# Reading a minibinder's interface with a Knr4/Smi1-like protein

The surface this binder covers is built from loops, strand edges and helices, and it mixes aromatic and other greasy side chains with polar and charged ones. It belongs to a Knr4/Smi1-like domain-containing protein from Gimesia, of which the sequence shown may be one domain.

Target: MNEQTYEAFYQAHVETHNVLGCSENEVSVLERMHGVRLPEDYRRFLVLMGREADIRHLIGSHYLFPQLNDLQQWGKELLAGRQMQELPENSFVIMMHQGYQFYFLWNGGVYYFLEGETEFERRFDSFTEWFCCYTFPE

Starting binder, 79 residues: QYFVGDEPVKMSEENLKKLKKVIKLSKESDKEKDMMKFADLNLEIEKLAKEILLSNGIEFTSQNLFLFYRLKYKYRNKL

The predicted pose of the binder on its target:
């Protein structure tokens, strides 16, 4: 699939030091702490640029390690304040924009939640689709 | 009365202007499709957030920025 999109981004930025990845061990710890198995494309993203990435369309968002640990708790807090259904089992919040909207991995796809809504919306069928469409809009 | 998490924040006339500008820029960025303009809007938002936080003796950390965003969201339609 399009693992090449974030590989290409990585290659364009590695020489300028605008990207920094997580270790494989850091990703494994993240999975253990939150009780999830991350899809291979998202794991690849984290290894390539999960600590530091200068992605212009994600300025204003929290999406990098180690803040990913906080995102799981912040997602739960947004839902608890609304007395909604909880985050699904085996889900993982990958990005939160300005503390009121977030995307999360679940059931093989990428879902969206906007504070004030009552349902989760499946917006993409993979992390790679999210990355390609969100970070490189037409 | 304004709060960043449990910390009271003094909204001087200057800081209130900054908060109003943050709200305006946030609404603009929500509609912006150009990546360069989106980035510029959100960099300015973060700069203003930092100024408000530091002027109140609140450290500029990832958590405090999140809590600031919560304050901004609370007042998004009230200012």
């Amino acid at each position: 699939m399009n693992e090449q999109t974030y590989e290409a981004f990585y290659q364009a930025h590695v020489e300028t030091h605008n990207v920094l990845g997580c270790s494989e061990n850091e990703v494994s710890v993240l999975e253990r702490m939150h009780g999830v198995r991350l899809p291979e494309d998202y794991r690849r993203f984290l290894v390539l640029m999960g600590r530091e990435a200068d992605i212009r369309h994600l300025i204003g968002s929290h999406y990098l390690f180690p803040q990913l640990n906080d995102l799981q708790q912040w997602g739960k807090e947004l839902l608890a304040g609304r007395q909604m259904q909880e985050l699904p089992e085996n889900s993982f919040v990958i990005m939160m924009h300005q503390g009121y909207q977030f995307y999360f991995l679940w059931n093989g796809g990428v879902y969206y939640f906007l504070e004030g809504e009552t349902e989760f919306e499946r917006r993409f069928d993979s992390f790679t689709e999210w990355f390609c469409c969100y970070t490189f809009p037409e | 009365q304004y709060f960043v998490g449990d910390e009271p924040v003094k909204m001087s006339e200057e800081n209130l202007k900054k908060l109003k500008k943050v709200i305006k820029l946030s609404k603009e960025s929500d509609k912006e499709k150009d990546m360069m303009k989106f980035a510029d809007l959100n960099l300015e938002i973060e700069k203003l957030a930092k100024e408000i936080l530091l002027s109140n003796g609140i450290e500029f950390t990832s958590q405090n920025l999140f809590l600031f965003y919560r304050l901004k969201y609370k007042y998004r339609n009230k200012l």

All structures and binding outcomes here are computed, and none has been tested by experiment.

The binder's first helix reaches target Gln98 and Tyr100. Its second lies along target Arg56 to Gly60, and its third runs past target His62, Trp74, Gly99 and Glu115. Every replacement is in the binder, and each mutant is made from and compared with the running best, initially the starting design.

## p.Phe66Leu and p.Arg70Ala

Are these third-helix replacements favourable or unfavourable for binding?

Prediction: Strongly unfavourable. No reliable bound arrangement emerges. Binder Phe66 originally rests against target Trp74, Met96 and Gly99, while binder Arg70 forms a salt bridge with target Glu115 and a hydrogen bond to the Gly99 backbone. Smaller side chains probably leave this area poorly filled.

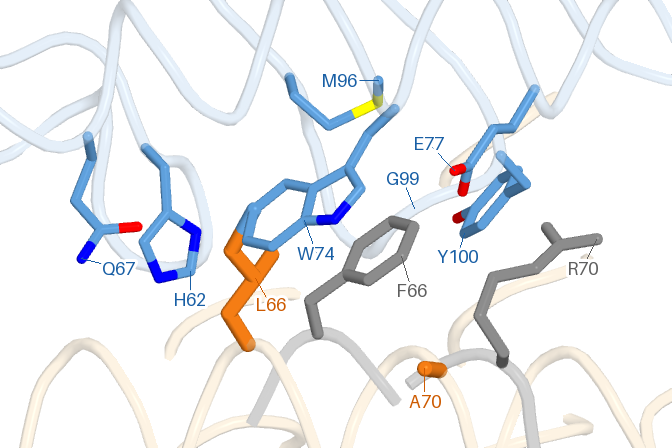
p.Phe66Leu and p.Arg70Ala near target Trp74, Met96 and Gly99, with old side chains gray, new ones orange and target residues blue. In every panel, a dashed line is a polar contact in that particular model; a bond that most other predictions lack is treated as absent in the text.

## p.Tyr69Asp and p.Arg70Asn

After these neighbouring replacements, does the binder attach better?

Prediction: No, far less well. The model cannot place it with confidence. Aspartate lacks the ring that binder Tyr69 lays against target His62 and Gln98, and asparagine lacks arginine's reach and charge. Either change could be responsible.

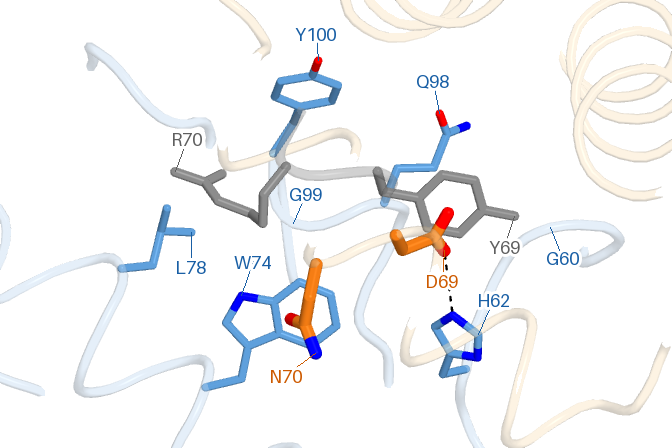
p.Tyr69Asp and p.Arg70Asn near target His62, Gln98 and Gly99.

## p.Leu65Asp and p.Lys72Arg

Does this third-helix pair improve, impair or maintain binding?

Prediction: Likely impairs it severely. The bound position becomes uncertain. Binder Leu65 normally leans on target His62, a contact that a charged aspartate may suit poorly. Arginine keeps the charge of binder Lys72, but perhaps not its hydrogen bond to target Gln98.

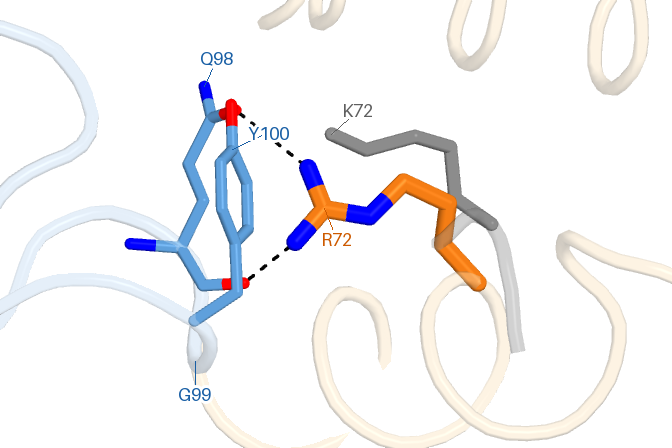
p.Lys72Arg near target Gln98 and Tyr100.

## p.Phe66Tyr and p.Arg70Tyr

Consider two new tyrosines in the third helix. Do they raise, lower or preserve binding?

Prediction: They roughly preserve it. The binder shifts, with its Tyr66 now against target His62, Gln67, Asp70, Leu71 and Trp74. Binder Tyr70 gives up the salt bridge, touches target Trp74 and hydrogen-bonds to Glu77. These contacts may offset the losses, but the starting design remains the running best.

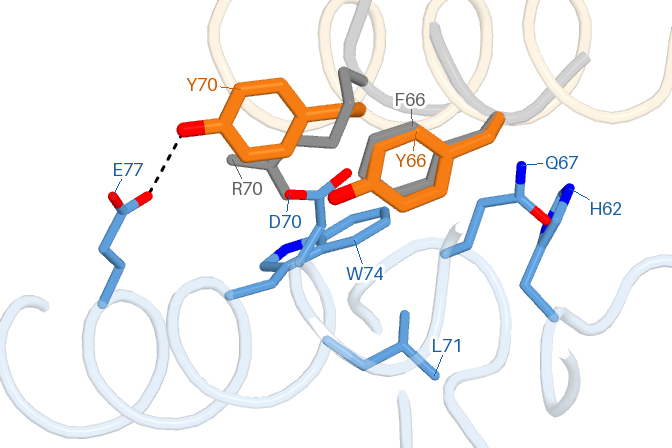
p.Phe66Tyr and p.Arg70Tyr near target Trp74 and Glu77, with the old binder laid onto the new pose.

## p.Ser26Tyr and p.Tyr69Ser

Would these replacements, in the first and third helices, compromise the binder's hold?

Prediction: Yes, likely severely. No dependable complex results. Both original residues meet target Gln98, binder Ser26 through a hydrogen bond and Tyr69 through packing. The swap may crowd one position and hollow out the other.

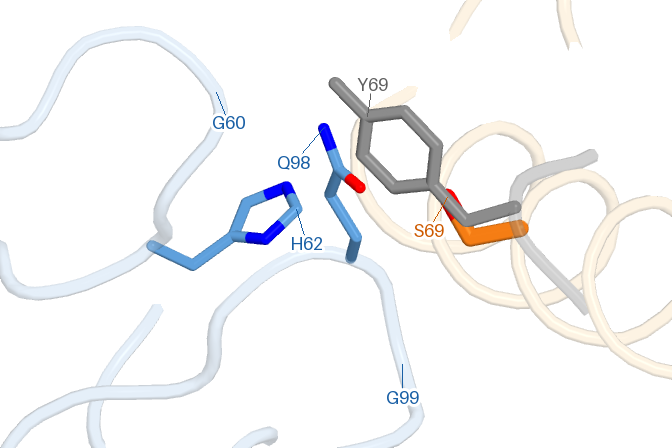
p.Tyr69Ser near target His62 and Gln98.

## p.Leu43Ile and p.Phe66Thr

Is this pair favourable or unfavourable for binding?

Prediction: Strongly unfavourable. The binder finds no convincing placement. Isoleucine retains the greasy character of its second-helix Leu43, which touches target Ile59. Threonine is the more drastic change and the likelier cause, since it removes the ring beside target Trp74.

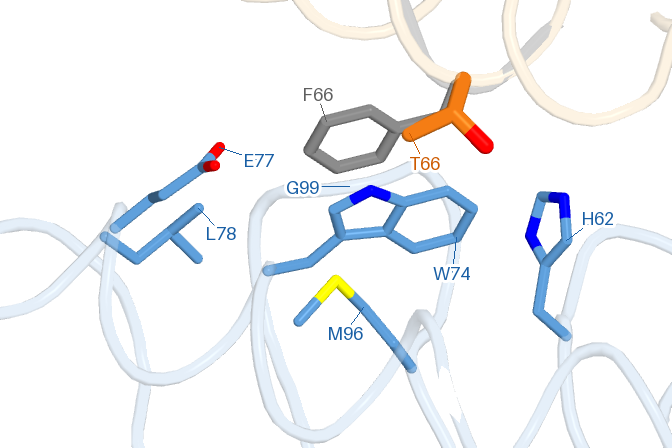
p.Phe66Thr near target Trp74 and Met96, with the mutant laid onto the earlier design's pose.

## p.Met36Asp and p.Phe66Tyr

With these replacements in the second and third helices, does the binder attach better?

Prediction: Yes, it attaches better. Where binder Met36 only rests against target Arg56, Asp36 forms a salt bridge, plausibly a better match for that positive charge. Binder Tyr66 keeps the ring's contacts with target Trp74, Met96 and Gly99. This mutant becomes the running best, and both replacements carry forward.

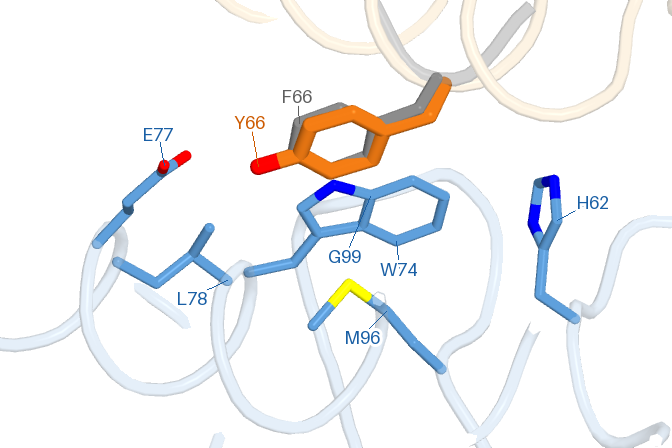
p.Phe66Tyr near target Trp74, Met96 and Gly99.

## p.Tyr66Asp and p.Tyr73His

Does exchanging these third-helix tyrosines improve, impair or maintain binding?

Prediction: Likely impairs it greatly. Binder Asp66 touches target His62 and Trp74 but leaves Met96 and Gly99. Binder His73 stays against target Tyr100 and hydrogen-bonds to Glu115, without tyrosine's bond to that residue's backbone. Placing a charge where a ring sat probably costs the most.

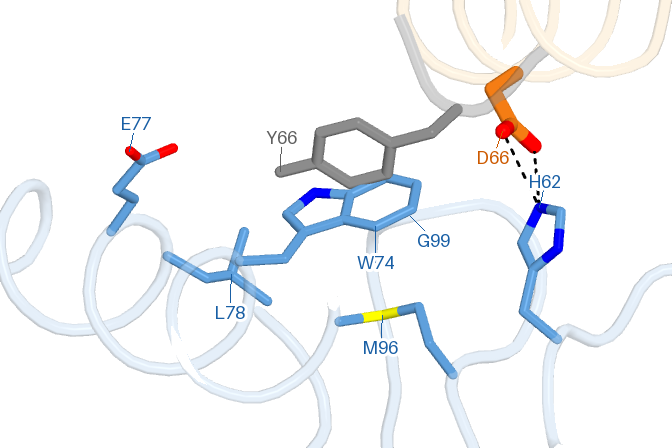
p.Tyr66Asp near target His62, Trp74 and Met96.

## p.Ser62Asp and p.Lys72Asn

Consider this pair, toward opposite ends of the third helix. Does it raise, lower or preserve binding?

Prediction: It lowers it. Binder Asp62 hydrogen-bonds to target His62 and Gln67, but lacks serine's backbone bond to His62. Binder Asn72 makes no lasting contact, probably being too short to reach target Gln98 as lysine does.

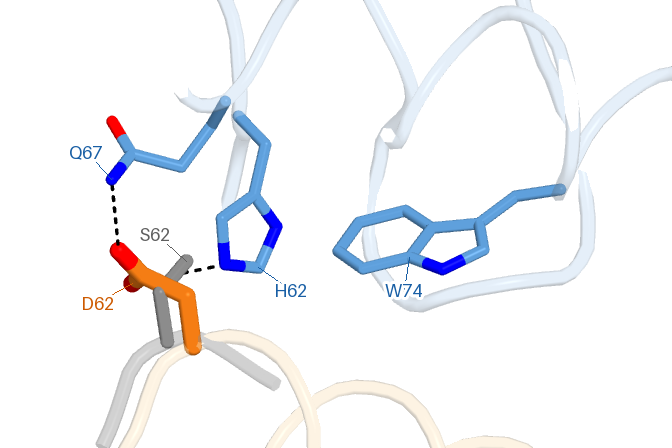
p.Ser62Asp near target His62 and Gln67.

## p.Met35Leu and p.Asp40Asn

Would these second-helix replacements compromise the hold?

Prediction: Unlikely; the hold probably stays the same. Binder Leu35 keeps methionine's contact with target His57 but not Pro137. At binder position 40, a salt bridge to target Arg56 becomes a hydrogen bond, perhaps tolerable because Asp36 still supplies a negative charge. Neither replacement is kept.

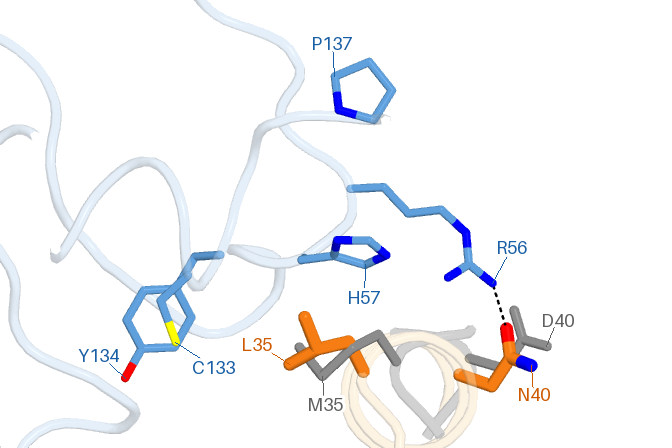
p.Met35Leu and p.Asp40Asn near target Arg56, His57 and Pro137.

## p.Met11Phe and p.Tyr66Phe

Are these two phenylalanines favourable or unfavourable for binding?

Prediction: Neither; they look neutral. Binder position 11, in a loop, has no stable target contact either way, and Phe66 meets the same target residues as Tyr66. The hydroxyl thus seems dispensable, which suggests that Asp36 supplies the earlier gain. The running best keeps Met11 and Tyr66.

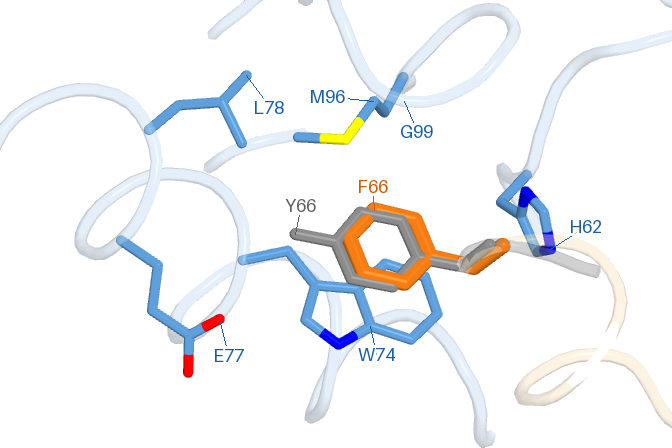
p.Tyr66Phe near target Trp74, Met96 and Gly99.

## p.Asp30Glu and p.Met35Glu

With glutamates in the first and second helices, does the binder attach better?

Prediction: No, about as before. Binder Glu30 retains aspartate's hydrogen bond to target Tyr100. Binder Glu35 stays against target His57 and trades Pro137 for Arg56. Both positions appear accommodating, and the running best is unchanged.

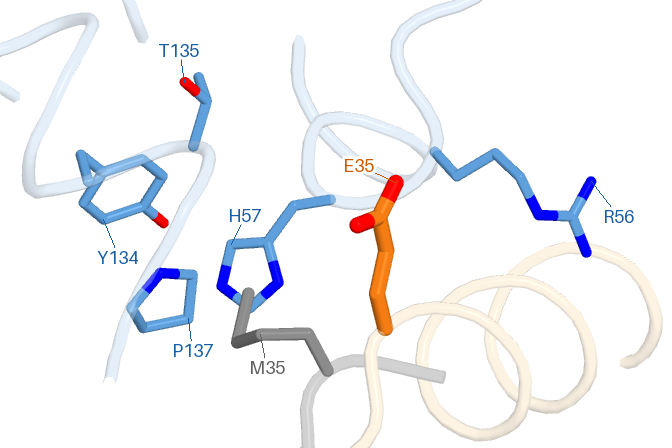
p.Met35Glu near target Arg56, His57 and Pro137.

## p.Asp36Phe and p.Lys72His

Does introducing these two rings improve, impair or maintain binding?

Prediction: Likely impairs it. Binder Phe36 merely rests on target Arg56, and the salt bridges from both Asp36 and Asp40 vanish. Binder His72 touches target Tyr100 instead of bonding to Gln98. Packing seems a poor substitute for these polar links.

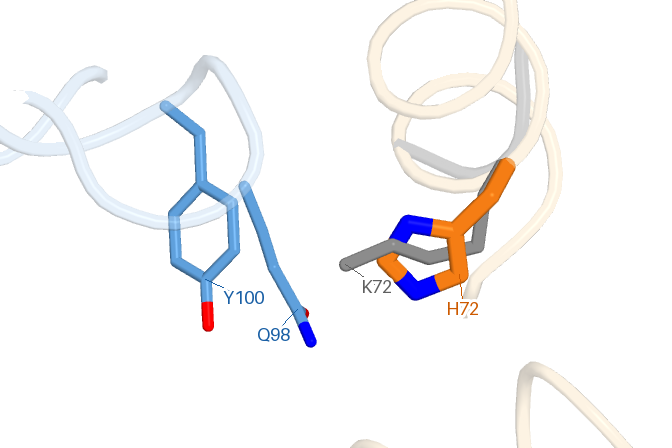
p.Lys72His near target Gln98 and Tyr100.

## p.Ala39Lys and p.Tyr69Phe

Consider this pair in the second and third helices. Does it raise, lower or preserve binding?

Prediction: It lowers it sharply. Binder Ala39 fits against target Arg56, whereas lysine brings a like charge close and probably repels it. The binder shifts and loses the Asp40 salt bridge. Its Phe69 keeps target Gln98 but leaves His62, so the missing hydroxyl may matter too.

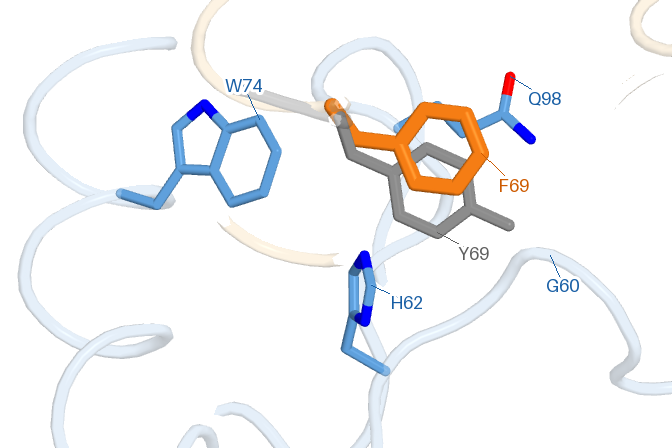
p.Tyr69Phe near target His62 and Gln98, with the old binder laid onto the new pose.

## p.Asn42Arg and p.Ser62Asp

Would these two charged replacements compromise the hold?

Prediction: Yes, likely severely. In the second helix, binder Arg42 still touches target Ile59 but hydrogen-bonds to His97 in place of Gln98. Binder Asp62 again lacks the backbone bond to target His62. Serine's and asparagine's compact, neutral side chains may simply fit better.

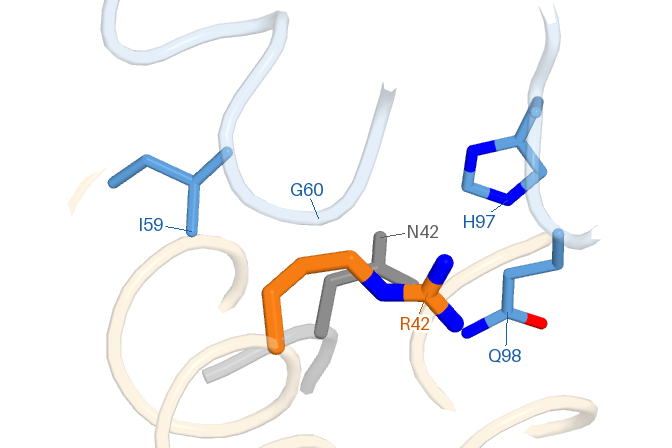
p.Asn42Arg near target Ile59, His97 and Gln98.

## p.Asp40Gln and p.Tyr69Ser

Are these neutral polar replacements favourable or unfavourable for binding?

Prediction: Strongly unfavourable. Binder Gln40 only grazes target Arg56, and Ser69 touches just Gln98. Binder Ser62 loses its hydrogen bonds to target His62, and Leu65 its packing there. Since position 40 tolerates losing its charge in an earlier mutant, the missing tyrosine is the stronger suspect.

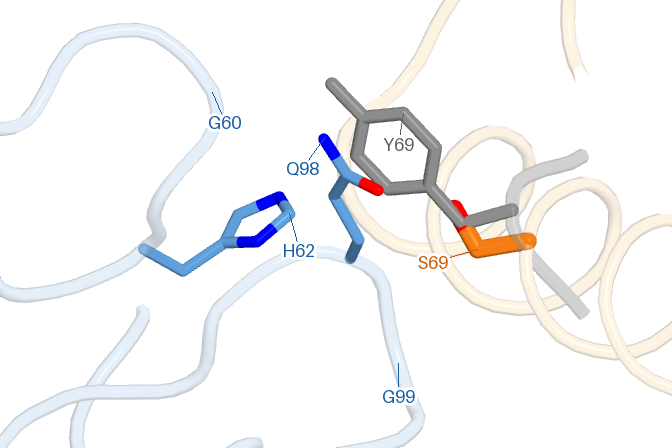
p.Tyr69Ser near target His62 and Gln98.

## p.Asn42Asp and p.Lys72Tyr

After these replacements beside target Gln98, does the binder attach better?

Prediction: No, far less well. Both new side chains still hydrogen-bond to target Gln98, and binder Asp42 adds a bond to His97, although binder Ser26 loses its own to Gln98. The contacts do not readily explain so large a drop.

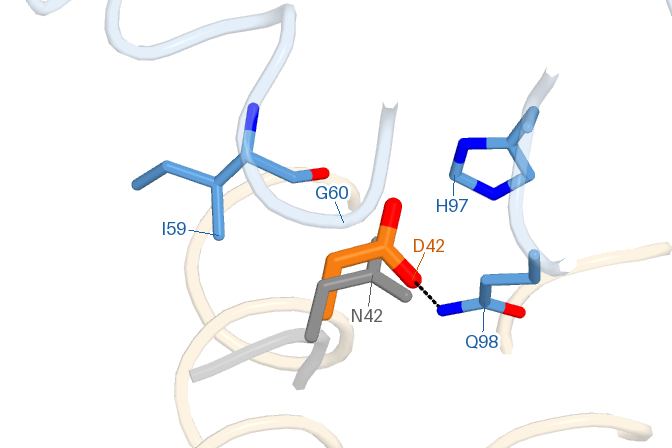
p.Asn42Asp near target Ile59, His97 and Gln98.

## p.Arg70Ile and p.Lys72Glu

Does replacing these third-helix positive charges improve, impair or maintain binding?

Prediction: Likely impairs it greatly. Binder Ile70 only brushes target Gly99, losing arginine's bonds to that backbone and to Glu115. Binder Glu72 leaves target Gln98 and scarcely meets Tyr100. New hydrogen bonds elsewhere apparently cannot compensate.

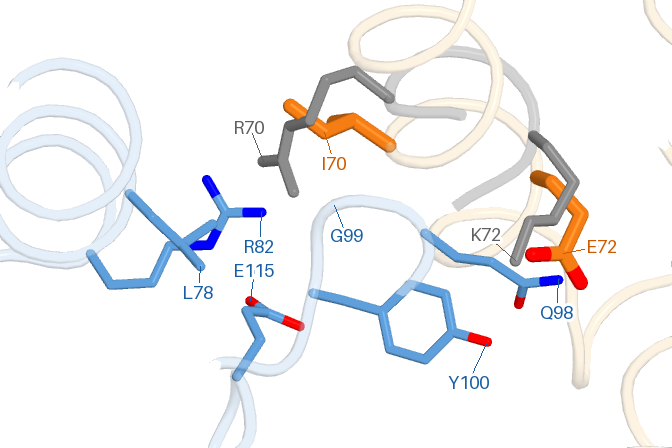
p.Arg70Ile and p.Lys72Glu near target Gln98, Gly99, Tyr100 and Glu115.

## p.Asp30Asn and p.Phe38Arg

Consider this pair in the first and second helices. Does it raise, lower or preserve binding?

Prediction: It raises it. Binder Asn30 keeps the hydrogen bond to target Tyr100, while Arg38 hardly touches His97, where phenylalanine packs. The gain may be indirect: binder Met35 now reaches target Tyr134, Asp36 bonds to His57, and Asn42 bonds to the Ile59 backbone. Similar contacts appear in poorer mutants, however, so the cause is uncertain. Both replacements join the running best.

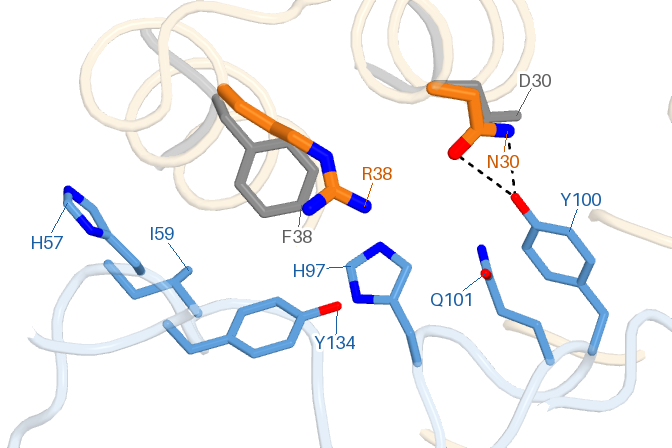
p.Asp30Asn and p.Phe38Arg near target His57, His97 and Tyr100.

## The resulting design

The overall best carries p.Asp30Asn, p.Met36Asp, p.Phe38Arg and p.Phe66Tyr. It is predicted to bind far better than the starting design, with a confidently modelled interface.

Final binder: QYFVGDEPVKMSEENLKKLKKVIKLSKESNKEKDMDKRADLNLEIEKLAKEILLSNGIEFTSQNLYLFYRLKYKYRNKL

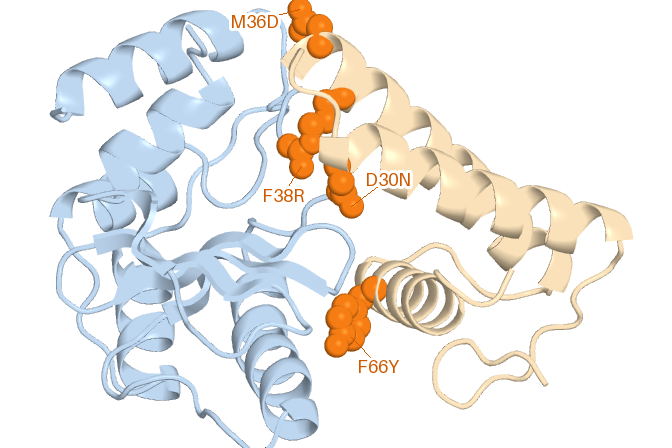
The final complex, with the target pale blue, the binder pale orange and side chains that differ from the start as orange spheres.

## What this target wants

The predictions favour a third helix with an aromatic ring, phenylalanine or tyrosine, at position 66 against target Trp74 and Met96, and tyrosine at 69 against target His62 and Gln98. Binder Arg70 suits target Gly99 and Glu115, although tyrosine there is tolerated in a shifted arrangement. Keeping binder Ser62, Leu65, Lys72 and Tyr73 is also favoured.

On the second helix, the predictions favour aspartate at 36 and small Ala39 beside target Arg56, with neutral Asn42 by target Ile59 and Gln98. Binder positions 30, 35 and 40 allow some variation, and the best design pairs Asn30 with Arg38.

Because replacements come in pairs, individual roles remain inferences. With that caution, the predictions argue against non-aromatic residues at binder position 66, smaller ones at 69 or 70, charges at 42 or 62, and a lysine facing target Arg56.